The target is a DUF2845 domain-containing protein from Gammaproteobacteria.

Target sequence: MMKTTLLAALLLLASLAQASSTLRCGSELISLGDSAWEVLRKCGEPVNQSQLGLKLQRDEYGLRYDVGVEEWIYGPRNGMYHILRFEGGRLRDIRSERNL

Starting antibody Fv, numbered sequentially along each chain: VH: QVQLVQSGAEVKKPGSSVKVSCKASGYTASNGTISWVRQAPGQGLEYLGIIIVRFEIGNYNEKFKGRVTITADKSTSTAYMELSSLRSEDTAVYYCARLSIHDYSGRPDTAVWGQGTMVTVSS VL: DVVMTQSPLSLPVTLGQPASISCRSSQSLNDSDGNYRLYWFQQRPGQSPRRLIYKVSNRASGVPDRFSGSGSGTDFTLKISRVEAEDVGVYYCMQLDPPLLTFGQGTKLEIK

Structure prediction before any mutation:
């Protein structure tokens, strides 16, 4: 039971995505907040793009509005996939995973 | 592979507008960008603008700012180019193209052009 | 804005002879990895353009090996080692720096 639980915990850790604030594409670096155009320029086209839905946001005056949430997948590169989440065309999250 | 099919030829009067459609189909048709390029009779290729289809975010050649609107309907993988305040010098074949933005991994790029849409502007 | 200048604009060639087309950019096509987004397209009479060469020197699928590209910085060249009748058309270089695209003026290749 303890041995089985430890193995399951190790397998879960191995499958966890790693978050980062930057991603290197060759000699170029993209960062959170970058526009989709900057990401295309520096990293090229992703291998997959998908819409994750809409996200409710508020402006500086409290007014509500929707932004599109899109996911771009790069890789595999050195056995890793890089999953970029965009909100309103701006890069908001970078994760790296071995398996999708 | 991706295929691009454009709307049919149009004859327009000066001062009017034209809207050309470009439907992408095939594997991953909704992915990537669509570029718009025109070619006046006997002349070279001229860039109008580009759109990231899934974000519906376009950018334009400054020469046409204020006259060109590039939009997309991501649910149908269709891009649109609208040119307003038409002049006789806007007579051209209008192409859409999917020009893969090369990643640095060394994978072969692809490029697909639509069949072209003749727009004739005459009084 | 980057300007792409092709030379020559008209290129009559004897069948079976080599042809060379120059493309010069007004600014260095910066690529810190040595990979330039410089492309060559062929437009046969009455057809849409098609890609011949991507990233300076890579032949697109289905392009015969008599086509080759080279160059760096501001100077790029498309070569055809032995011109064939099917090579008649207009050749364009293009720089892709999203969201910007810039075409050369085109080079019309004809058989003498």
């Amino acid at each position: 039971m303890m041995k089985t639980t430890l193995l399951a915990a190790l397998l879960l850790l191995a499958s966890l995505a790693q978050a980062s604030s930057t991603l290197r594409c060759g000699s170029e670096l993209i960062s959170l907040g970058d526009s989709a155009w900057e990401v295309l320029r520096k990293c090229g086209e992703p291998v997959n793009q998908s819409q994750l839905g809409l996200k409710l946001q508020r402006d500086e005056y409290g007014l509500r509005y929707d932004v599109g949430v899109e996911e771009w997948i790069y890789g595999p590169r050195n056995g890793m996939y890089h999953i970029l989440r965009f909100e309103g065309g701006r890069l908001r999250d970078i994760r790296s995973e071995r398996n999708l | 592979q991706v295929q691009l099919v454009q709307s049919g030829a149009e004859v327009k009067k000066p001062g009017s507008s034209v809207k050309v459609s470009c439907k992408a189909s095939g594997y991953t048709a909704s992915n990537g960008t669509i570029s718009w390029v025109r070619q006046a009779p006997g002349q070279g290729l001229e860039y109008l603008g580009i759109i990231i289809v899934r974000f519906e975010i376009g950018n334009y050649n400054e020469k046409f700012k204020g006259r060109v609107t590039i939009t997309a309907d991501k649910s149908t993988s269709t891009a649109y180019m609208e040119l307003s305040s038409l002049r006789s010098e806007d007579t051209a074949v209008y192409y859409c193209a999917r020009l893969s933005i090369h990643d640095y991994s060394g994978r072969p790029d692809t490029a697909v052009w639509g069949q072209g849409t003749m727009v004739t502007v005459s009084s | 804005d980057v300007v792409m200048t092709q030379s020559p604009l008209s290129l009559p060639v004897t069948l079976g002879q080599p042809a060379s087309i120059s493309c010069r950019s007004s600014q260095s096509l910066n690529d810190s990895d040595g990979n330039y987004r410089l492309y060559w397209f062929q437009q046969r009479p009455g057809q849409s353009p098609r890609r011949l060469i991507y990233k300076v020197s890579n032949r697109a699928s289905g392009v015969p090996d008599r086509f080759s590209g080279s160059g760096s910085g501001t100077d790029f060249t498309l070569k055809i080692s032995r011109v064939e009748a099917e090579d008649v058309g207009v050749y364009y270089c293009m720089q892709l720096d999203p969201p910007l695209l810039t075409f050369g003026q085109g080079t019309k290749l004809e058989i003498k």

All structures and binding effects described here were computed, and none was measured.

The first design combined heavy p.Asn59Ala with light p.Arg37Asp and scored below the start. Heavy Asn59 in CDR-H2 had only grazed target Trp37, while light Arg37 in CDR-L1 had hydrogen-bonded to the backbone of target Arg41. Aspartate cannot replace arginine as a donor, but the variant had no reliable pose, and either mutation could have been responsible.

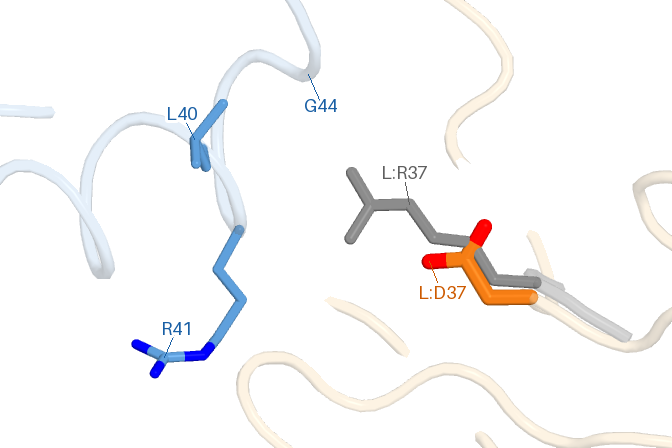
Light p.Arg37Asp is overlaid on the earlier pose, with the old side chain gray, the new one orange, and target Leu40, Arg41 and Gly44 blue. Only one of the repeated predictions is pictured each time, with dashes for its possible hydrogen bonds; some don't hold up in repeat predictions, and the text doesn't count them.

With heavy p.Ile51Tyr and p.Ile57Tyr, both in CDR-H2, predicted affinity fell. Heavy Ile57 had rested against target Trp37, which heavy Ile51 scarcely reached. The bulkier tyrosines may have crowded this hydrophobic contact, although the modelled complex was too uncertain to show it.

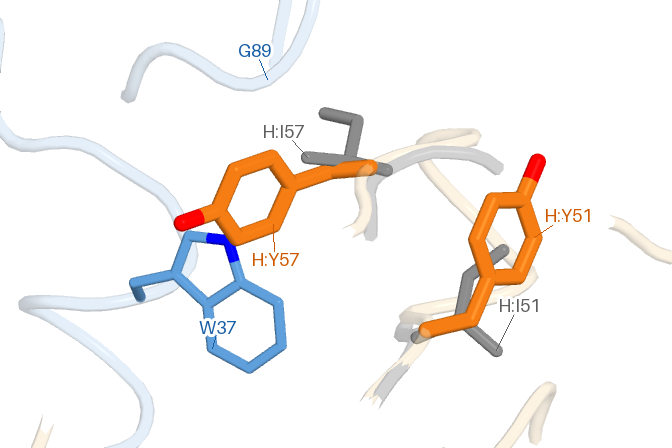
Heavy p.Ile51Tyr and p.Ile57Tyr are placed on the earlier pose near target Trp37 and Gly89.

Pairing heavy p.Arg54Leu in CDR-H2 with heavy p.Leu99Asn in CDR-H3 also scored below the start. Heavy Arg54 had lain against target Gln49 and Ser50 and formed a salt bridge with target Glu70, while heavy Leu99 had just brushed target Glu45. No dependable pose emerged, and the effects of the two mutations could not be separated.

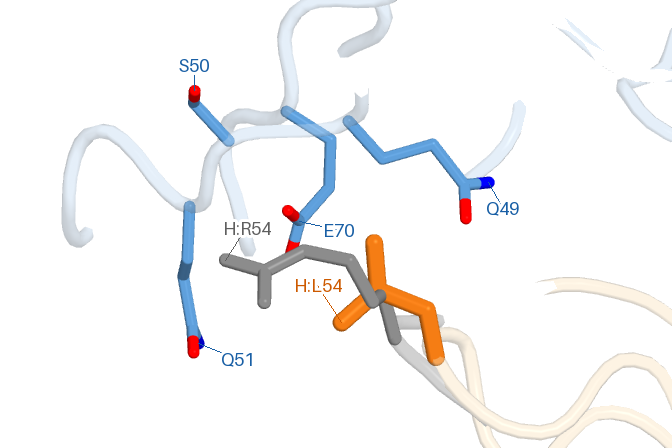
Heavy p.Arg54Leu is shown with target Gln49, Ser50, Gln51 and Glu70.

Heavy p.Asn31Ser in CDR-H1 left predicted affinity about the same. Serine kept the asparagine's packing against target Gln49 and added a hydrogen bond to it through its own backbone. That bond brought no evident benefit, and the start remained the running best.

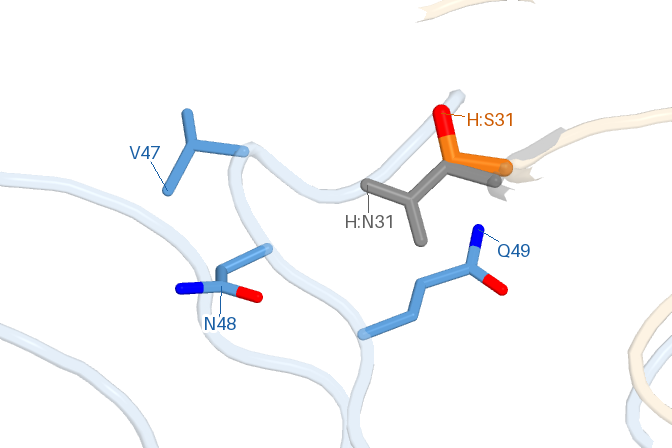
Heavy p.Asn31Ser appears beside target Val47, Asn48 and Gln49.

The design carrying heavy p.Gly58Asp and p.Tyr104Ala scored below the running best. Heavy Gly58 had been at the fringe of target Trp37, whereas heavy Tyr104 in CDR-H3 had packed against target Cys25, Gly26 and Arg77 and hydrogen-bonded to that arginine. Losing the ring was a plausible cost, but so was replacing a flexible glycine, and there was no trustworthy pose to consult.

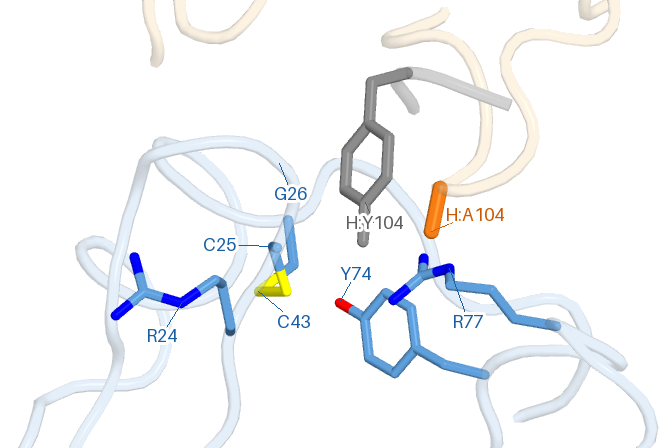
Heavy p.Tyr104Ala is overlaid on the earlier pose near target Cys25, Gly26 and Arg77.

After heavy p.Phe55Arg alone, predicted affinity fell. This CDR-H2 phenylalanine had nestled among target Ala36, Glu70, Trp72, Phe86 and Gly89. The variant could not be placed with confidence, but the largely nonpolar patch probably suited a charged side chain poorly, even with a glutamate nearby.

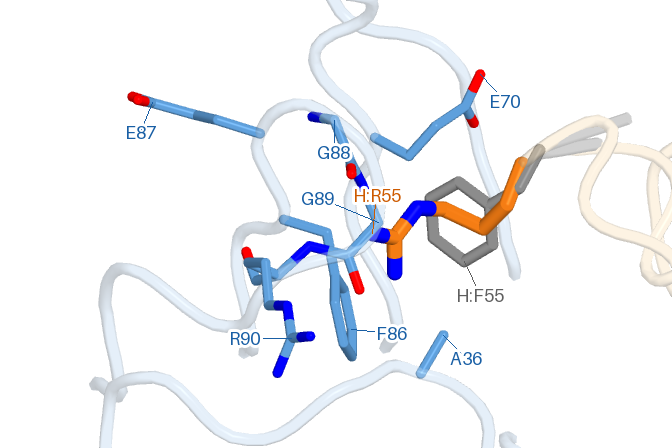
Heavy p.Phe55Arg is set on the earlier pose among target Ala36, Glu70, Phe86 and Gly89.

Heavy p.Phe55Asn together with heavy p.His102Glu likewise scored below the running best. Heavy His102 in CDR-H3 had made only glancing contact with target Gly44. A small polar residue at heavy position 55 would be expected to give up hydrophobic packing, though the unresolved pose and the second mutation left the cause open.

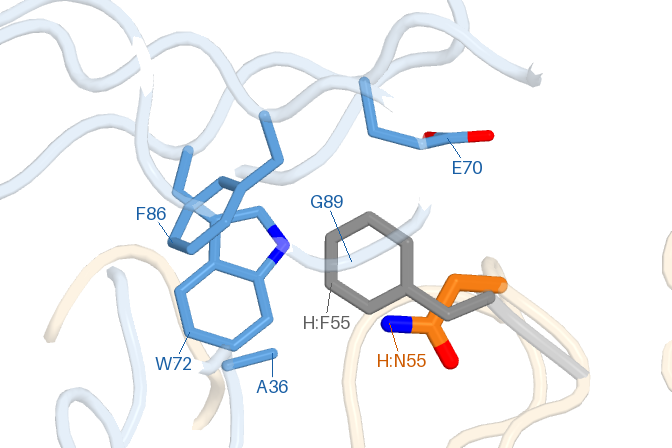
Heavy p.Phe55Asn is overlaid on the earlier pose with target Ala36, Glu70, Trp72 and Phe86.

With heavy p.Asp103Lys in CDR-H3, predicted affinity rose sharply. The aspartate had hardly reached target Cys43 and Gly44. Lysine packed against target Cys43 and hydrogen-bonded to the backbone of target Cys25 and Lys42. Backbone carbonyls accept hydrogen bonds, so a long, positive donor probably suited this spot much better than a short acid. Elsewhere, light Ser32 gained a hydrogen bond to target Glu28, and heavy Ile52 lost contact with target Leu40. This design became the running best.

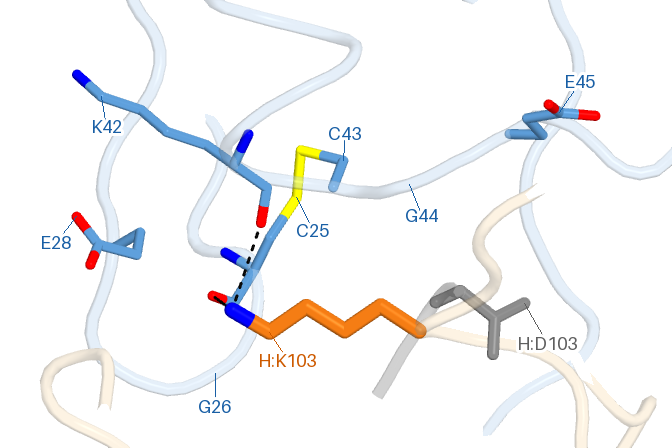
Heavy p.Asp103Lys is shown with target Cys25, Glu28, Lys42, Cys43 and Gly44.

Adding heavy p.Ala29Leu in CDR-H1 made no appreciable difference to predicted affinity, and it was not kept. Neither residue touched the target consistently. Contacts appeared elsewhere with target Leu40, Gln49 and Gln51, while heavy Lys103 lost its hydrogen bonds to the target backbone. Either these shifts offset each other or the lysine's benefit did not depend on those exact bonds.

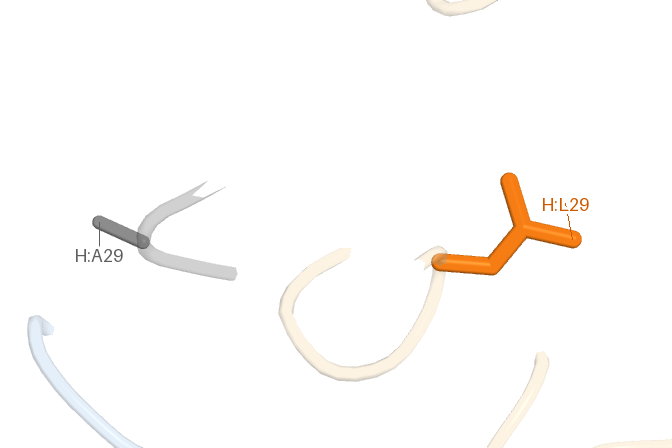
Heavy p.Ala29Leu is shown with the old binder laid onto the new pose and no target residue close enough to draw.

Light p.Ser32Leu in CDR-L1 scored level with the running best. Serine had hydrogen-bonded to target Ser27 and Glu28, and leucine packed against the same residues instead. The site seemed to accept either kind of contact, and serine stayed.

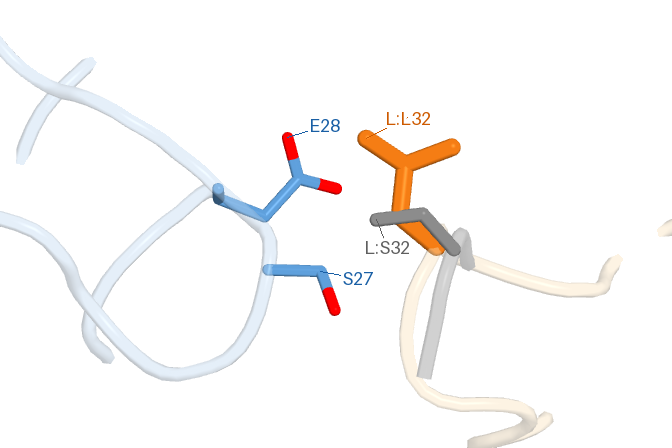
Light p.Ser32Leu appears next to target Ser27 and Glu28.

Heavy p.Lys103Tyr scored far below the running best. Tyrosine lay against target Cys43 and Gly44 but made none of the lysine's hydrogen bonds. Light Ser32 also lost its bond to target Glu28, and light Asp33 lost contacts with target Gly26 and the backbone of target Ser27. Taken with the aspartate result, this suggested that the position needed a flexible, positive side chain more than it needed bulk.

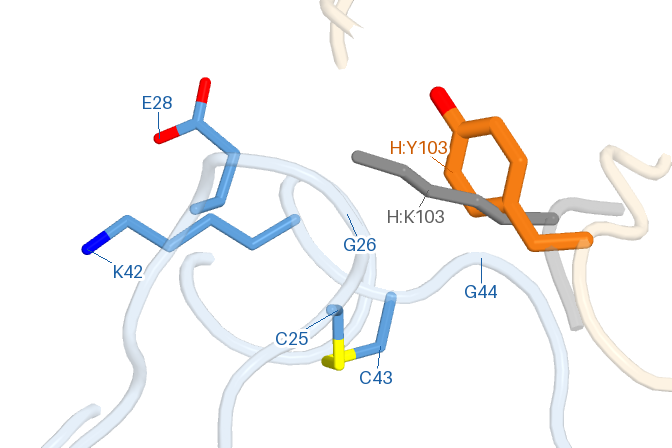
Heavy p.Lys103Tyr is shown with target Cys25, Lys42, Cys43 and Gly44.

When heavy p.Ile51Trp was combined with heavy p.Tyr104Asn, predicted affinity fell steeply. In the running best, heavy Tyr104 had hydrogen-bonded to the backbone of target Arg24 and packed against target Cys25, Tyr74, Arg77 and His82, while heavy Ile51 only skimmed target Trp37. The variant gave no credible pose. Asparagine probably could not cover the same surface, but tryptophan might also have distorted CDR-H2.

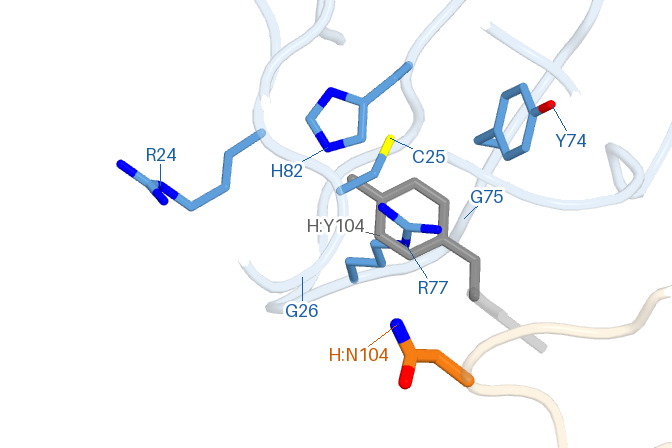
Heavy p.Tyr104Asn is drawn among target Arg24, Cys25, Tyr74, Arg77 and His82.

Heavy p.Asn31Gln with heavy p.Arg54Leu scored far above the running best, and both were carried forward. Heavy Asn31 had by now made only marginal contact with target Gln49. The longer glutamine packed against that residue and hydrogen-bonded to its backbone and to target Asn48. Heavy Leu54 lay against target Gln49 and Ser50, giving up the arginine's salt bridge to target Glu70. Among other shifts, heavy Lys74 in the framework traded its own bridge to that glutamate for packing on target Gln51.

A closer fit along this target strand may have outweighed the lost charge pairs, but neither mutation could be credited alone. The leucine had scored below the start when paired with heavy p.Leu99Asn, which showed how little a double mutant can say about either half.

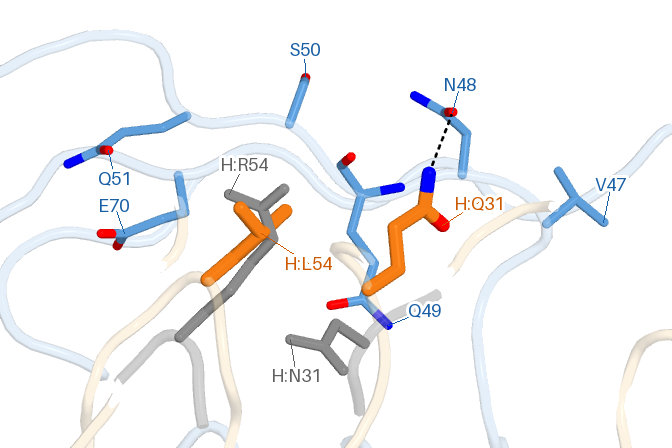
Heavy p.Asn31Gln and p.Arg54Leu are shown with target Asn48, Gln49, Ser50 and Glu70.

With heavy p.Phe55Met, predicted affinity rose, giving a new running best. Methionine retained the contacts with target Ala36, Glu70, Trp72 and Phe86, though not Gly89. Light Ser32 gained a hydrogen bond to target Glu28, and heavy Ile52 lost contact with target Trp72. Unlike arginine or asparagine, methionine kept the position hydrophobic. Its flexibility may have let it settle better than a rigid ring, but the contacts alone did not explain the gain.

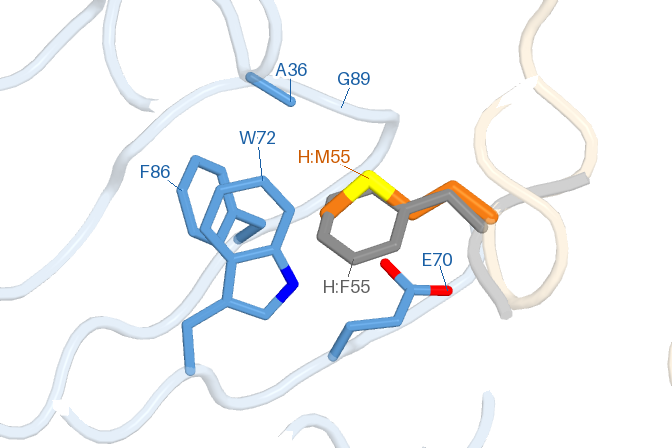
Heavy p.Phe55Met sits among target Ala36, Glu70, Trp72, Phe86 and Gly89.

Heavy p.Leu99Val left predicted affinity essentially unchanged and was not retained. Both side chains only brushed target Glu45, so shortening this CDR-H3 residue while keeping it aliphatic apparently mattered little. A new contact between light Pro98 and target Arg41 brought no clear advantage.

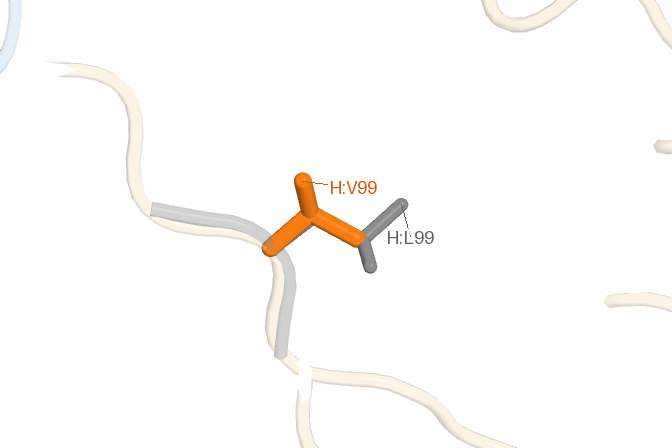
Heavy p.Leu99Val is shown with no target residue near enough to draw.

The design with light p.Arg37His scored on a par with the running best, so arginine remained. Histidine lost the hydrogen bond to the backbone of target Arg41 and found no stable contact of its own, and heavy Ile101 came away from target Gly44. The bond therefore looked dispensable, suggesting that the earlier fall with aspartate here came from its negative charge or from the accompanying mutation.

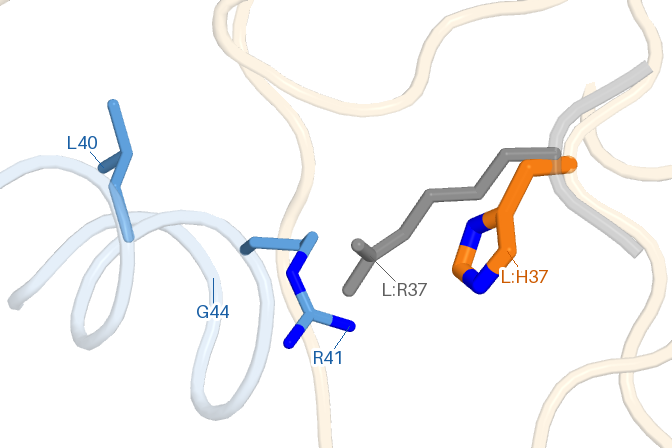
Light p.Arg37His appears with target Leu40, Arg41 and Gly44.

After heavy p.Leu54Tyr, predicted affinity fell. Tyrosine kept the packing against target Gln49 and Ser50 and extended it to target Gln51, and heavy Arg98 gained a salt bridge with target Glu45. However, the backbone of heavy Gly32 lost its hydrogen bond to target Gln49, and light Asp33 came close to the like charge of target Glu28. The larger ring may have shifted the binder enough to cost more than it added.

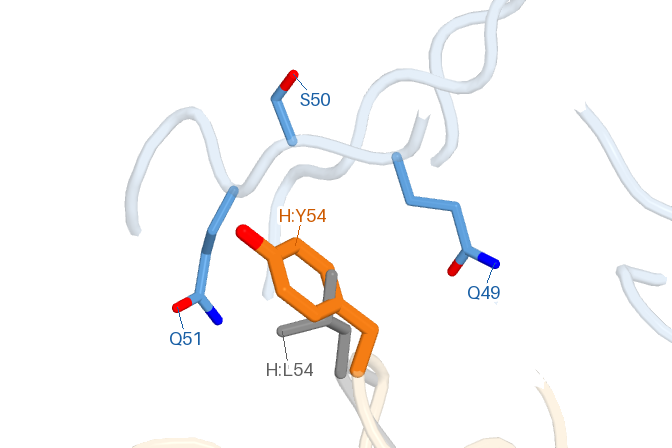
Heavy p.Leu54Tyr is shown beside target Gln49, Ser50 and Gln51.

The best design overall carried heavy p.Asn31Gln, p.Arg54Leu, p.Phe55Met and p.Asp103Lys, with the light chain unchanged. It scored far above the start, and its interface was predicted with confidence.

Final sequence: VH: QVQLVQSGAEVKKPGSSVKVSCKASGYTASQGTISWVRQAPGQGLEYLGIIIVLMEIGNYNEKFKGRVTITADKSTSTAYMELSSLRSEDTAVYYCARLSIHKYSGRPDTAVWGQGTMVTVSS VL: DVVMTQSPLSLPVTLGQPASISCRSSQSLNDSDGNYRLYWFQQRPGQSPRRLIYKVSNRASGVPDRFSGSGSGTDFTLKISRVEAEDVGVYYCMQLDPPLLTFGQGTKLEIK

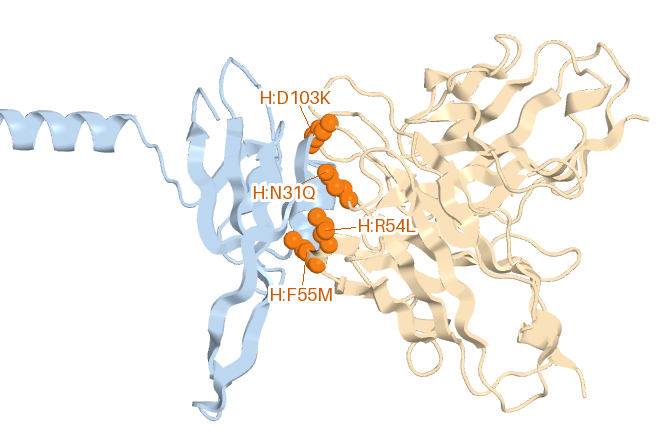
The whole final complex is shown with the target pale blue, the binder pale orange, and the side chains that differ from the start as orange spheres.

Against this target, the predictions most clearly favored lysine at heavy position 103, offering a long, positive donor to the backbone around target Cys25 and Lys42. At heavy position 55 they favored a hydrophobic side chain against target Ala36, Trp72 and Phe86, with methionine ahead of phenylalanine. Along target Asn48 to Ser50, they favored heavy Gln31 and Leu54 as a pair, a long amide for hydrogen bonding and a medium aliphatic residue for packing.

The best design also kept heavy Ile50, Ile52 and Ile57 and light Pro99 around target Trp37, heavy Tyr104 against target Cys25 and Arg77, heavy Ser100 and Ile101 bonded to target Glu45, and light Asp33 bonded to target Ser27, though none of these was tested alone. Heavy positions 29 and 99 and light positions 32 and 37 tolerated the single mutations tried. The predictions argued against aspartate or tyrosine at heavy 103, arginine at heavy 55 and tyrosine at heavy 54. Less certainly, because the evidence came from paired mutations, they also disfavored asparagine at heavy 55, an acid at light 37, large aromatics at heavy 51 and 57, and removing the ring of heavy Tyr104.